Researcher: What is the target, and where does the binder sit?

Modeller: It is a phosphoglycerate mutase family protein from Limosilactobacillus coleohominis. The site spans a helix end, the following loop and strands near the C-terminus. All structures and binding effects here are computed, not measured.

Researcher: The target sequence is: MITMAKLYLVRHGETFLNKLGRMQGQIDSFLTLRGHAQAHQVGKSMQDINFTKIFSSDLGRAVQTTRDIIEELHLENLPYITNSDIREVNFGSFDGLPCDDVWSMITRSTPYEDQNDIIKHGGMEEVRSLMLTKDENKYAESYREITDRWKHFVHRLEPLREADNVLIVSHGTFIRTISEYYGANVAGKDNVPLNGGVTIFNMNQSIVSLKKYNVLLK

The starting design, an 87-residue minibinder, is: KEKFSEEEKKEALKKVRKALKKIVKRYLRFGIPEDEIEEQIRLQTINLLEDQVEENPSLEFDEKDVKDVAKDGVKAYYKFKKEEEKK

The predicted pose of the binder on its target:
Amino acid sequence: MITMAKLYLVRHGETFLNKLGRMQGQIDSFLTLRGHAQAHQVGKSMQDINFTKIFSSDLGRAVQTTRDIIEELHLENLPYITNSDIREVNFGSFDGLPCDDVWSMITRSTPYEDQNDIIKHGGMEEVRSLMLTKDENKYAESYREITDRWKHFVHRLEPLREADNVLIVSHGTFIRTISEYYGANVAGKDNVPLNGGVTIFNMNQSIVSLKKYNVLLK
Amino acid sequence: KEKFSEEEKKEALKKVRKALKKIVKRYLRFGIPEDEIEEQIRLQTINLLEDQVEENPSLEFDEKDVKDVAKDGVKAYYKFKKEEEKK
Repeated sequence: MITMAKLYLVRHGETFLNKLGRMQGQIDSFLTLRGHAQAHQVGKSMQDINFTKIFSSDLGRAVQTTRDIIEELHLENLPYITNSDIREVNFGSFDGLPCDDVWSMITRSTPYEDQNDIIKHGGMEEVRSLMLTKDENKYAESYREITDRWKHFVHRLEPLREADNVLIVSHGTFIRTISEYYGANVAGKDNVPLNGGVTIFNMNQSIVSLKKYNVLLK
Repeated sequence: KEKFSEEEKKEALKKVRKALKKIVKRYLRFGIPEDEIEEQIRLQTINLLEDQVEENPSLEFDEKDVKDVAKDGVKAYYKFKKEEEKK
């Protein structure tokens, strides 16, 4: 079997807006004490990985998580680059609103009961399409916009050596969306990306394939 | 490892084929380019076989196993695609 470069995508640690149950796309909040602990713990779980490159979303919660992982693993000597292509999905006018209210508004006049029901029947593409339709200002991202910026980010990673292990700190809905794009089953409560959860891709030349989705490493 | 049961290998390959079939069916719903599909299936076959070795380190798979499983995955993909085009 061939050796391939590996991308380790980590969802940032818990934030105050996560704890309050509010939509958090382009808006931001600090990590909680638990969020910092999660970042250190996921760092410890990756201590046997020889990371060669570090990227994160430029949103503060991803930067805070990344700095905690760097501290835990003593990776201060590696270059660390932030990149807006791996930001959380833009939720448009729904940013900052209570999650329960948002999903009630989005599912009204549809056959769906909640976000998970939408994903089960129509995937992440249907969720994005419905959110965009209900967003009066039309700022919410489409599925294609998300997958396109992921592809742009992948091109910026090139060239990678077969021995490269890349740490990438990003966001829950973004990771869920691109994982489904590569064939993951992301439907259901058990398949929501965990804070500190790790998703692993192999990369061979320009081709990315999903190896593991949303695992807690030991 | 030298005592691997032929039955354990057959069961592992059966699990991989089943999982691969589900994955390739999902590729029809996503925007993976047509010219990448066969390579995506080959890489997924390798990933799934590696998962089996992680669960049972005595399992051994060779290049023929990869080719045979991937070939079946490609065949399943185009079968599903043909069925979808009839709608």

I'm curious whether replacing the binder's glutamate 39 with isoleucine and leucine 49 with valine leaves the target bound more firmly.

Modeller: No, it is predicted to bind about as firmly. In the binder's second helix, Glu39 rests against target Ile207 and Leu49 grazes target Met1. Neither replacement keeps a steady contact, so those contacts seem dispensable. The start remains our baseline, the best design so far.

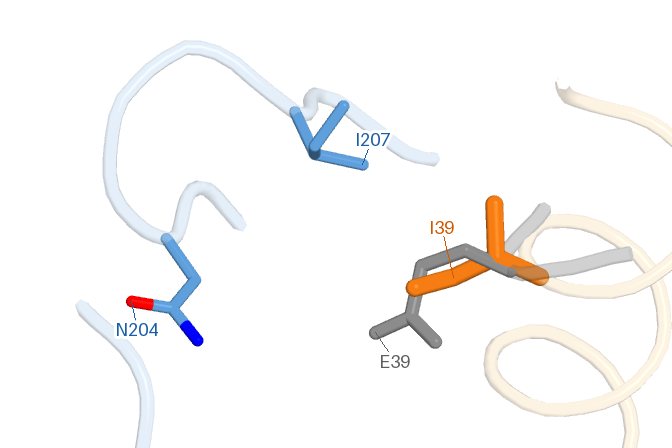
Glutamate 39 to isoleucine near target Asn204 and Ile207, with the old side chain gray, the new orange and target residues blue. Dashes in these pictures mark polar contacts in a single prediction; the description keeps to bonds found in a majority of the models.

Researcher: Could isoleucine 32 to leucine, with proline 33 to serine, cost the binder some grip?

Modeller: Yes, the predicted grip loosens. In the loop between the first two helices, Ile32 lies against target Tyr181 and Pro33 brushes it. The variant has no reliable pose, so contacts cannot tell us which replacement is responsible.

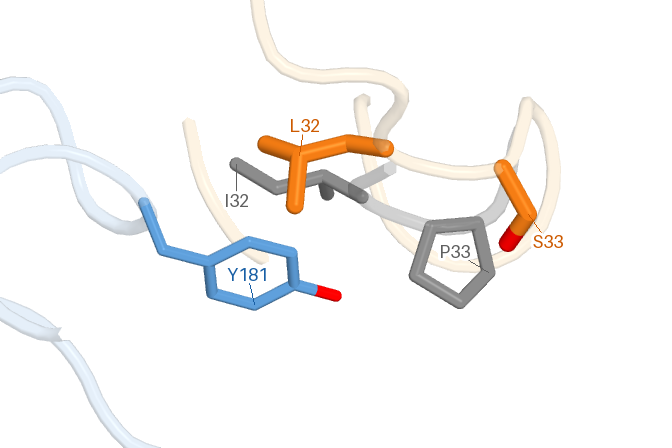
Isoleucine 32 to leucine and proline 33 to serine, beside target Tyr181.

Researcher: With glutamate 50 to alanine, would the binder hold on more firmly?

Modeller: No, less firmly, by prediction. Glu50, on the second helix, forms a salt bridge with target Lys211. Alanine has no charge to offer the lysine, which plausibly explains why this design cannot be placed with confidence.

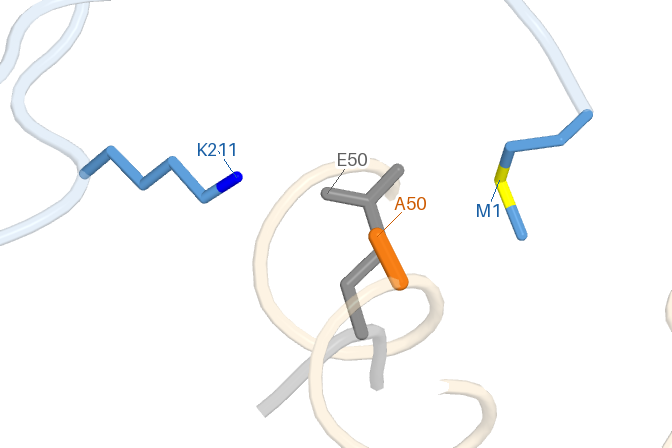
Glutamate 50 to alanine, with target Met1 and Lys211.

Researcher: Would swapping the baseline for the glutamine 44 to glutamate design be an improvement?

Modeller: No, a predicted setback. Gln44, on the second helix, hydrogen-bonds to the backbone of target Leu210, while the variant's pose is uncertain. Glutamate is similar in size but charged and unable to donate a hydrogen bond, so the strand may need a donor here.

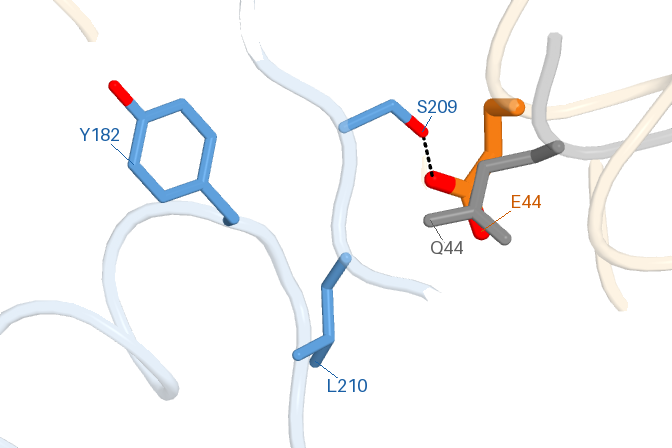
Glutamine 44 to glutamate, near target Tyr182, Ser209 and Leu210.

Researcher: Is isoleucine 32 to alanine an upgrade?

Modeller: Yes, a predicted upgrade, and it becomes the baseline. Alanine only skims target Tyr181, but binder Pro33 now settles against that ring. Binder Tyr27 also meets target Tyr182, and the backbone of binder Phe30 bonds to target Tyr143. Binder Gly31 loses its hydrogen bond to Tyr181, and Glu54 its salt bridge to target Lys211. The smaller side chain may let the loop reseat.

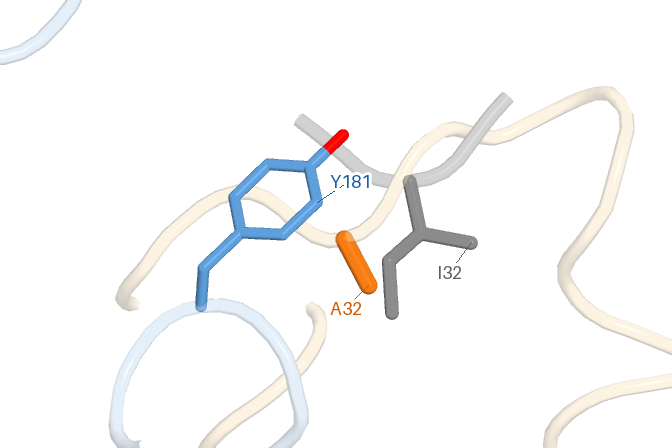
Isoleucine 32 to alanine, beside target Tyr181.

Researcher: I wonder whether glutamine 40 to asparagine leaves the target bound more firmly than this baseline does.

Modeller: No, less firmly in the prediction. Gln40, on the second helix, leans on target Tyr182 and hydrogen-bonds to the backbone of target Val208. Asparagine keeps the amide but is a carbon shorter and only grazes them, suggesting that reach matters. A new salt bridge from binder Asp51 to target Lys211 does not compensate.

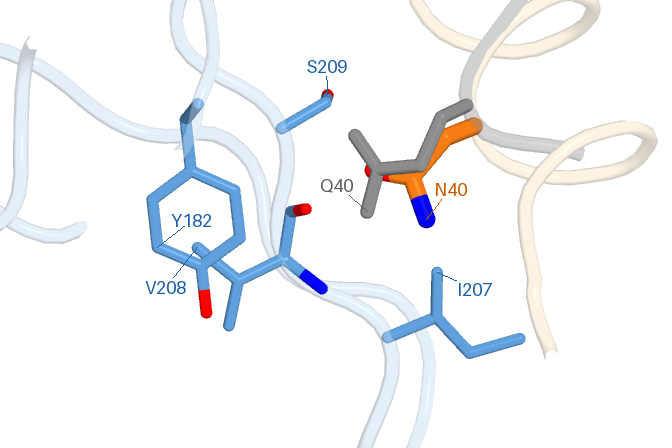
Glutamine 40 to asparagine, with target Tyr182, Ile207, Val208 and Ser209.

Researcher: Could phenylalanine 30 to glycine cost some grip?

Modeller: No, the computed grip tightens, and the replacement is kept. In the loop, Phe30 presses on target Gly123 and Glu180 and bonds through its backbone to Tyr143; glycine merely brushes target Tyr143 and Tyr181. Binder Arg29 also loses its bonds to the backbone of target Lys120 and His121. However, binder Asn47 gains hydrogen bonds to target Ser209 and Lys211, and binder Leu43 shifts from Ser209 to target Asn204. Removing the ring may help the second helix fit the strands.

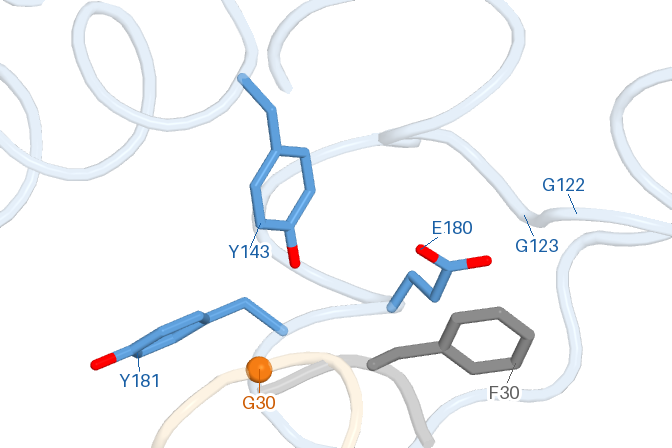
Phenylalanine 30 to glycine, near target Gly123, Tyr143, Glu180 and Tyr181.

Researcher: With glycine 30 to tyrosine, would the binder hold on more firmly?

Modeller: No, it is expected to hold less firmly. Where glycine makes little contact, tyrosine touches and hydrogen-bonds to target Asn185. Despite further gains elsewhere, binder Arg26 loses target Ala184 and Asn185, and binder Tyr27 loses target Tyr182. Both aromatic residues fare worse than glycine, so bulk here probably disturbs the neighbours' fit.

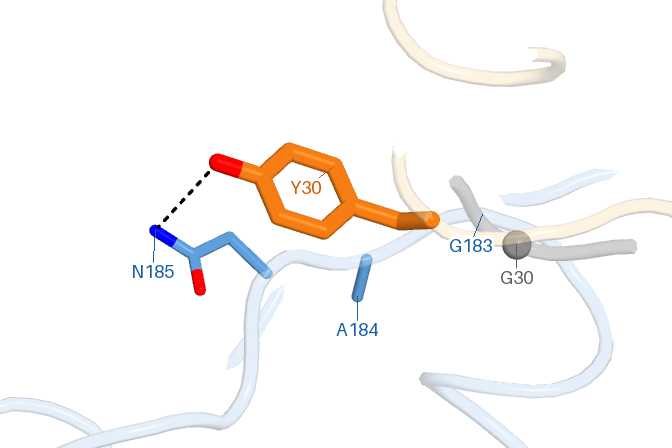
Glycine 30 to tyrosine near target Gly183, Ala184 and Asn185, with the old binder laid onto the new pose.

Researcher: Would alanine 32 to isoleucine, with proline 33 to glycine, improve on the baseline?

Modeller: Yes, a predicted improvement, and both carry forward. Ala32 and Pro33 only graze target Tyr181 in the baseline. Ile32 nestles against it and adds a backbone hydrogen bond, while Gly33 has no steady contact. Alanine beats isoleucine in the original loop, so perhaps glycines at 30 and 33 let isoleucine sit differently, though neither replacement can be credited alone.

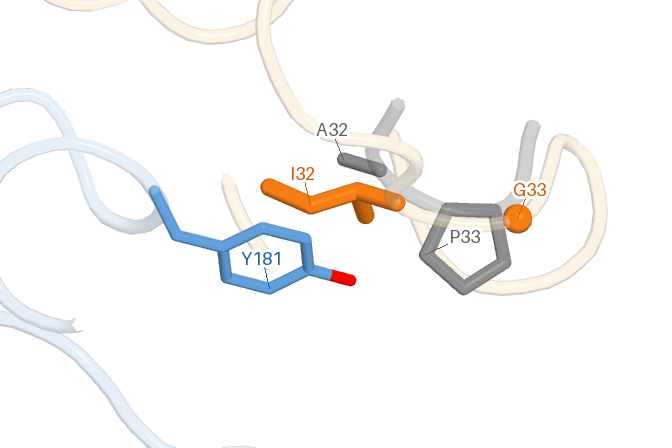
Alanine 32 to isoleucine and proline 33 to glycine, beside target Tyr181.

Researcher: Is tyrosine 27 to phenylalanine, with arginine 29 to lysine, an upgrade?

Modeller: No, a large predicted downgrade. Both lie on the first helix. Phe27 keeps tyrosine's contacts with target Tyr182 and Gly183, while Lys29 trades arginine's packing on target Gly123 for glancing contacts nearby. Farther off, binder Glu39 and Leu43 lose target Ile207, among other shifts. These conservative replacements seem to move the second helix too, but their effects cannot be separated.

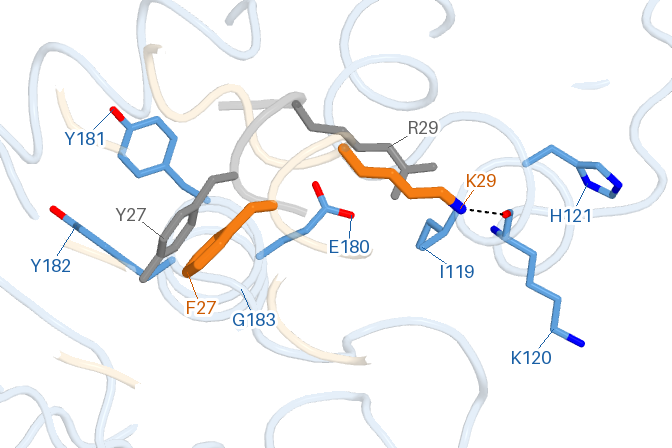
Tyrosine 27 to phenylalanine and arginine 29 to lysine, near target Lys120, His121, Glu180, Tyr182 and Gly183.

Researcher: I'm curious whether isoleucine 23 to leucine, with isoleucine 32 to valine, leaves the target bound more firmly.

Modeller: No, far less firmly, as modelled. Ile23, on the first helix, rests on target Gly183, whereas leucine finds no steady contact. Val32 still meets target Tyr181 but lacks the backbone hydrogen bond. Contacts along the second helix also rearrange, with binder Glu54 losing target Lys211. Exact shape may matter at either position.

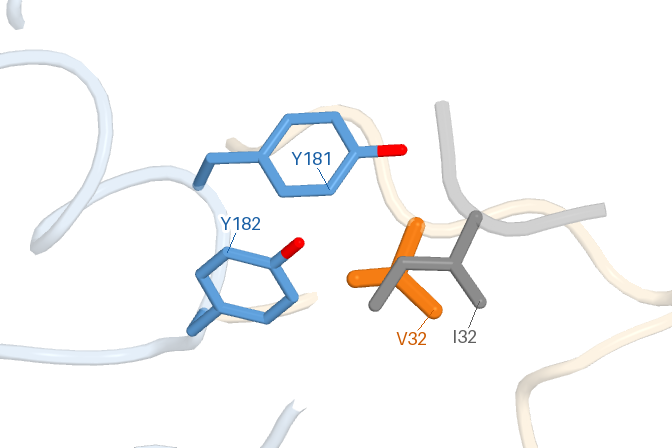
Isoleucine 32 to valine, with target Tyr181 and Tyr182.

Researcher: Could isoleucine 23 to alanine, by itself, cost some grip?

Modeller: Yes, the modelled grip loosens. Alanine still touches target Gly183, although binder Leu43 loses target Met4. The contacts explain little here; isoleucine may help hold the helices in position.

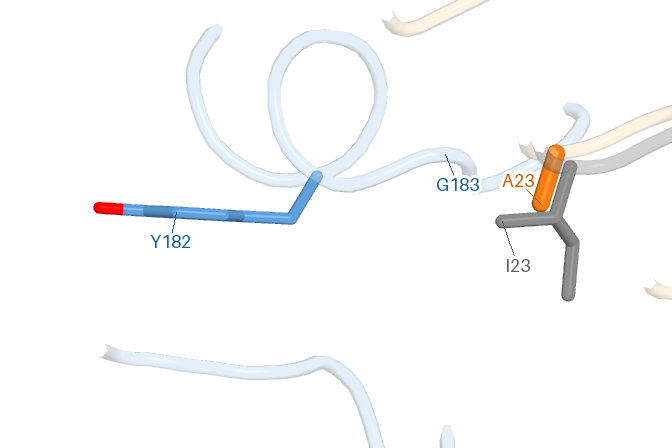
Isoleucine 23 to alanine, near target Tyr182 and Gly183.

Researcher: With arginine 26 to alanine and tyrosine 27 to glutamate, would the binder hold on more firmly?

Modeller: No, the predicted hold is much weaker. From the first helix, Arg26 hydrogen-bonds to the backbone of target Gly183 and lies along Ala184 and Asn185, while Tyr27 covers target Tyr182 and Gly183. The variant has no dependable pose. Losing a long donor and an aromatic ring together probably strips away much of the hold on this patch.

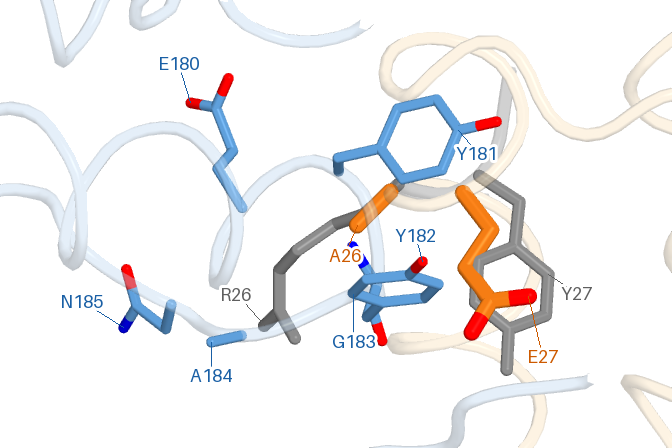
Arginine 26 to alanine and tyrosine 27 to glutamate, laid onto the earlier design's pose beside target Glu180 through Asn185.

Researcher: Would glutamine 44 to asparagine, with glutamate 50 to arginine, improve on the baseline?

Modeller: No, a large predicted setback. Gln44 bonds to the backbone of target Leu210, and Glu50 touches target Met1 and pairs with Lys211. The variant's placement is unresolved, but the shorter amide may fall short of the strand, and arginine may repel the lysine. Either would fit the earlier single replacements.

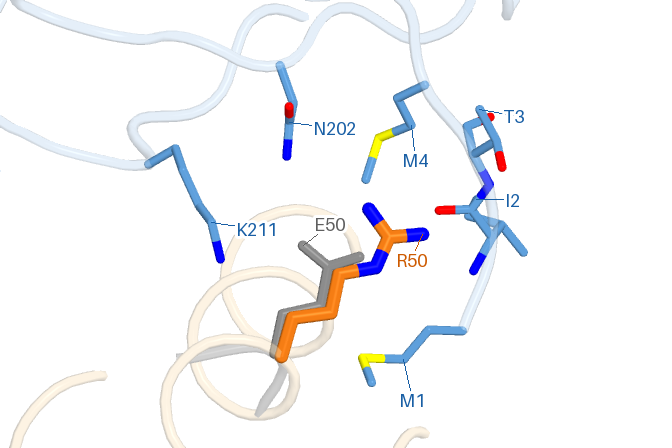
Glutamate 50 to arginine, laid onto the earlier design's pose near target Met1, Met4, Asn202 and Lys211.

Researcher: Is arginine 26 to aspartate, with glutamine 40 to glutamate, an upgrade?

Modeller: No, a steep computed downgrade. Arg26 and Gln40 bond to the target backbone at Gly183 and Val208 respectively, and the variant yields no trustworthy pose. Carboxylates cannot donate to backbone carbonyls, a likely reason, though each replacement's share is unknown.

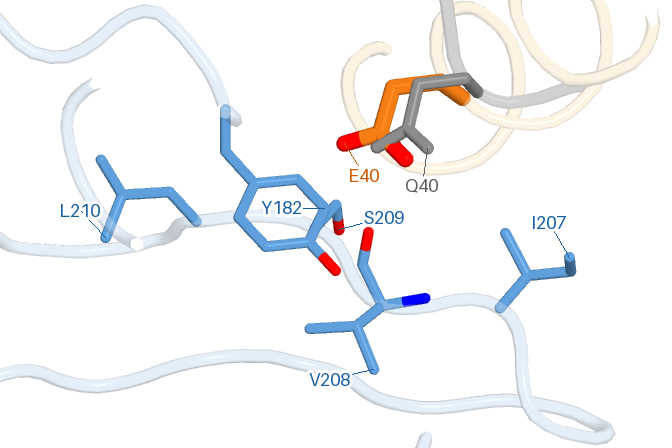
Glutamine 40 to glutamate, with target Tyr182 and Ile207 through Leu210.

Researcher: Which design comes out best overall?

Modeller: The one carrying phenylalanine 30 to glycine and proline 33 to glycine, with Ile32 restored. It is predicted to bind far better than the start, with a confidently modelled interface. Its sequence is: KEKFSEEEKKEALKKVRKALKKIVKRYLRGGIGEDEIEEQIRLQTINLLEDQVEENPSLEFDEKDVKDVAKDGVKAYYKFKKEEEKK

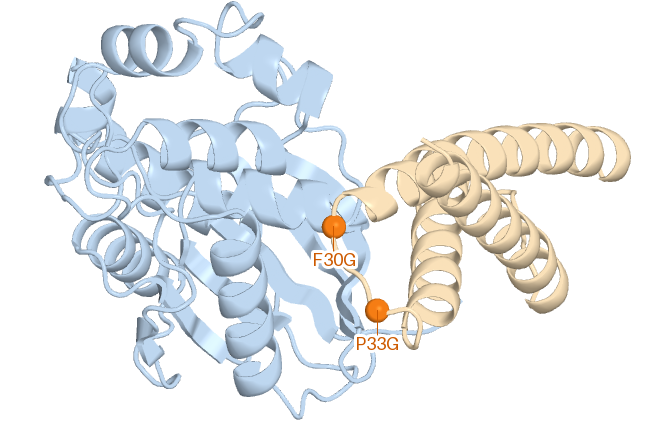
The final complex, with the target pale blue, the binder pale orange and the positions that differ from the start as orange spheres.

Researcher: What does this target want from a binder?

Modeller: The predictions favor two contact patches joined by a compact, flexible loop. On the binder's first helix, they favor branched Ile23, the long donor Arg26 and aromatic Tyr27 around target Tyr182 to Asn185, with Arg29 against target Gly123, though only Ile23 is varied alone. In the loop, they favor glycine at 30, and Ile32 against target Tyr181 when paired with Gly33.

On the second helix, they favor glutamines at 40 and 44, whose amides reach the target backbone at Val208 and Leu210, and acidic Glu50 facing target Lys211. Binder Leu43 and Asn47 add packing and hydrogen bonds, and Asp51 and Glu54 pair with target Lys211 and Lys212, although these positions go untested.

The predictions argue against aromatic bulk at 30, shortened or acidic replacements for those glutamines, and removing or reversing the charge at 50. Even conservative replacements around the first helix and loop can come with large predicted losses.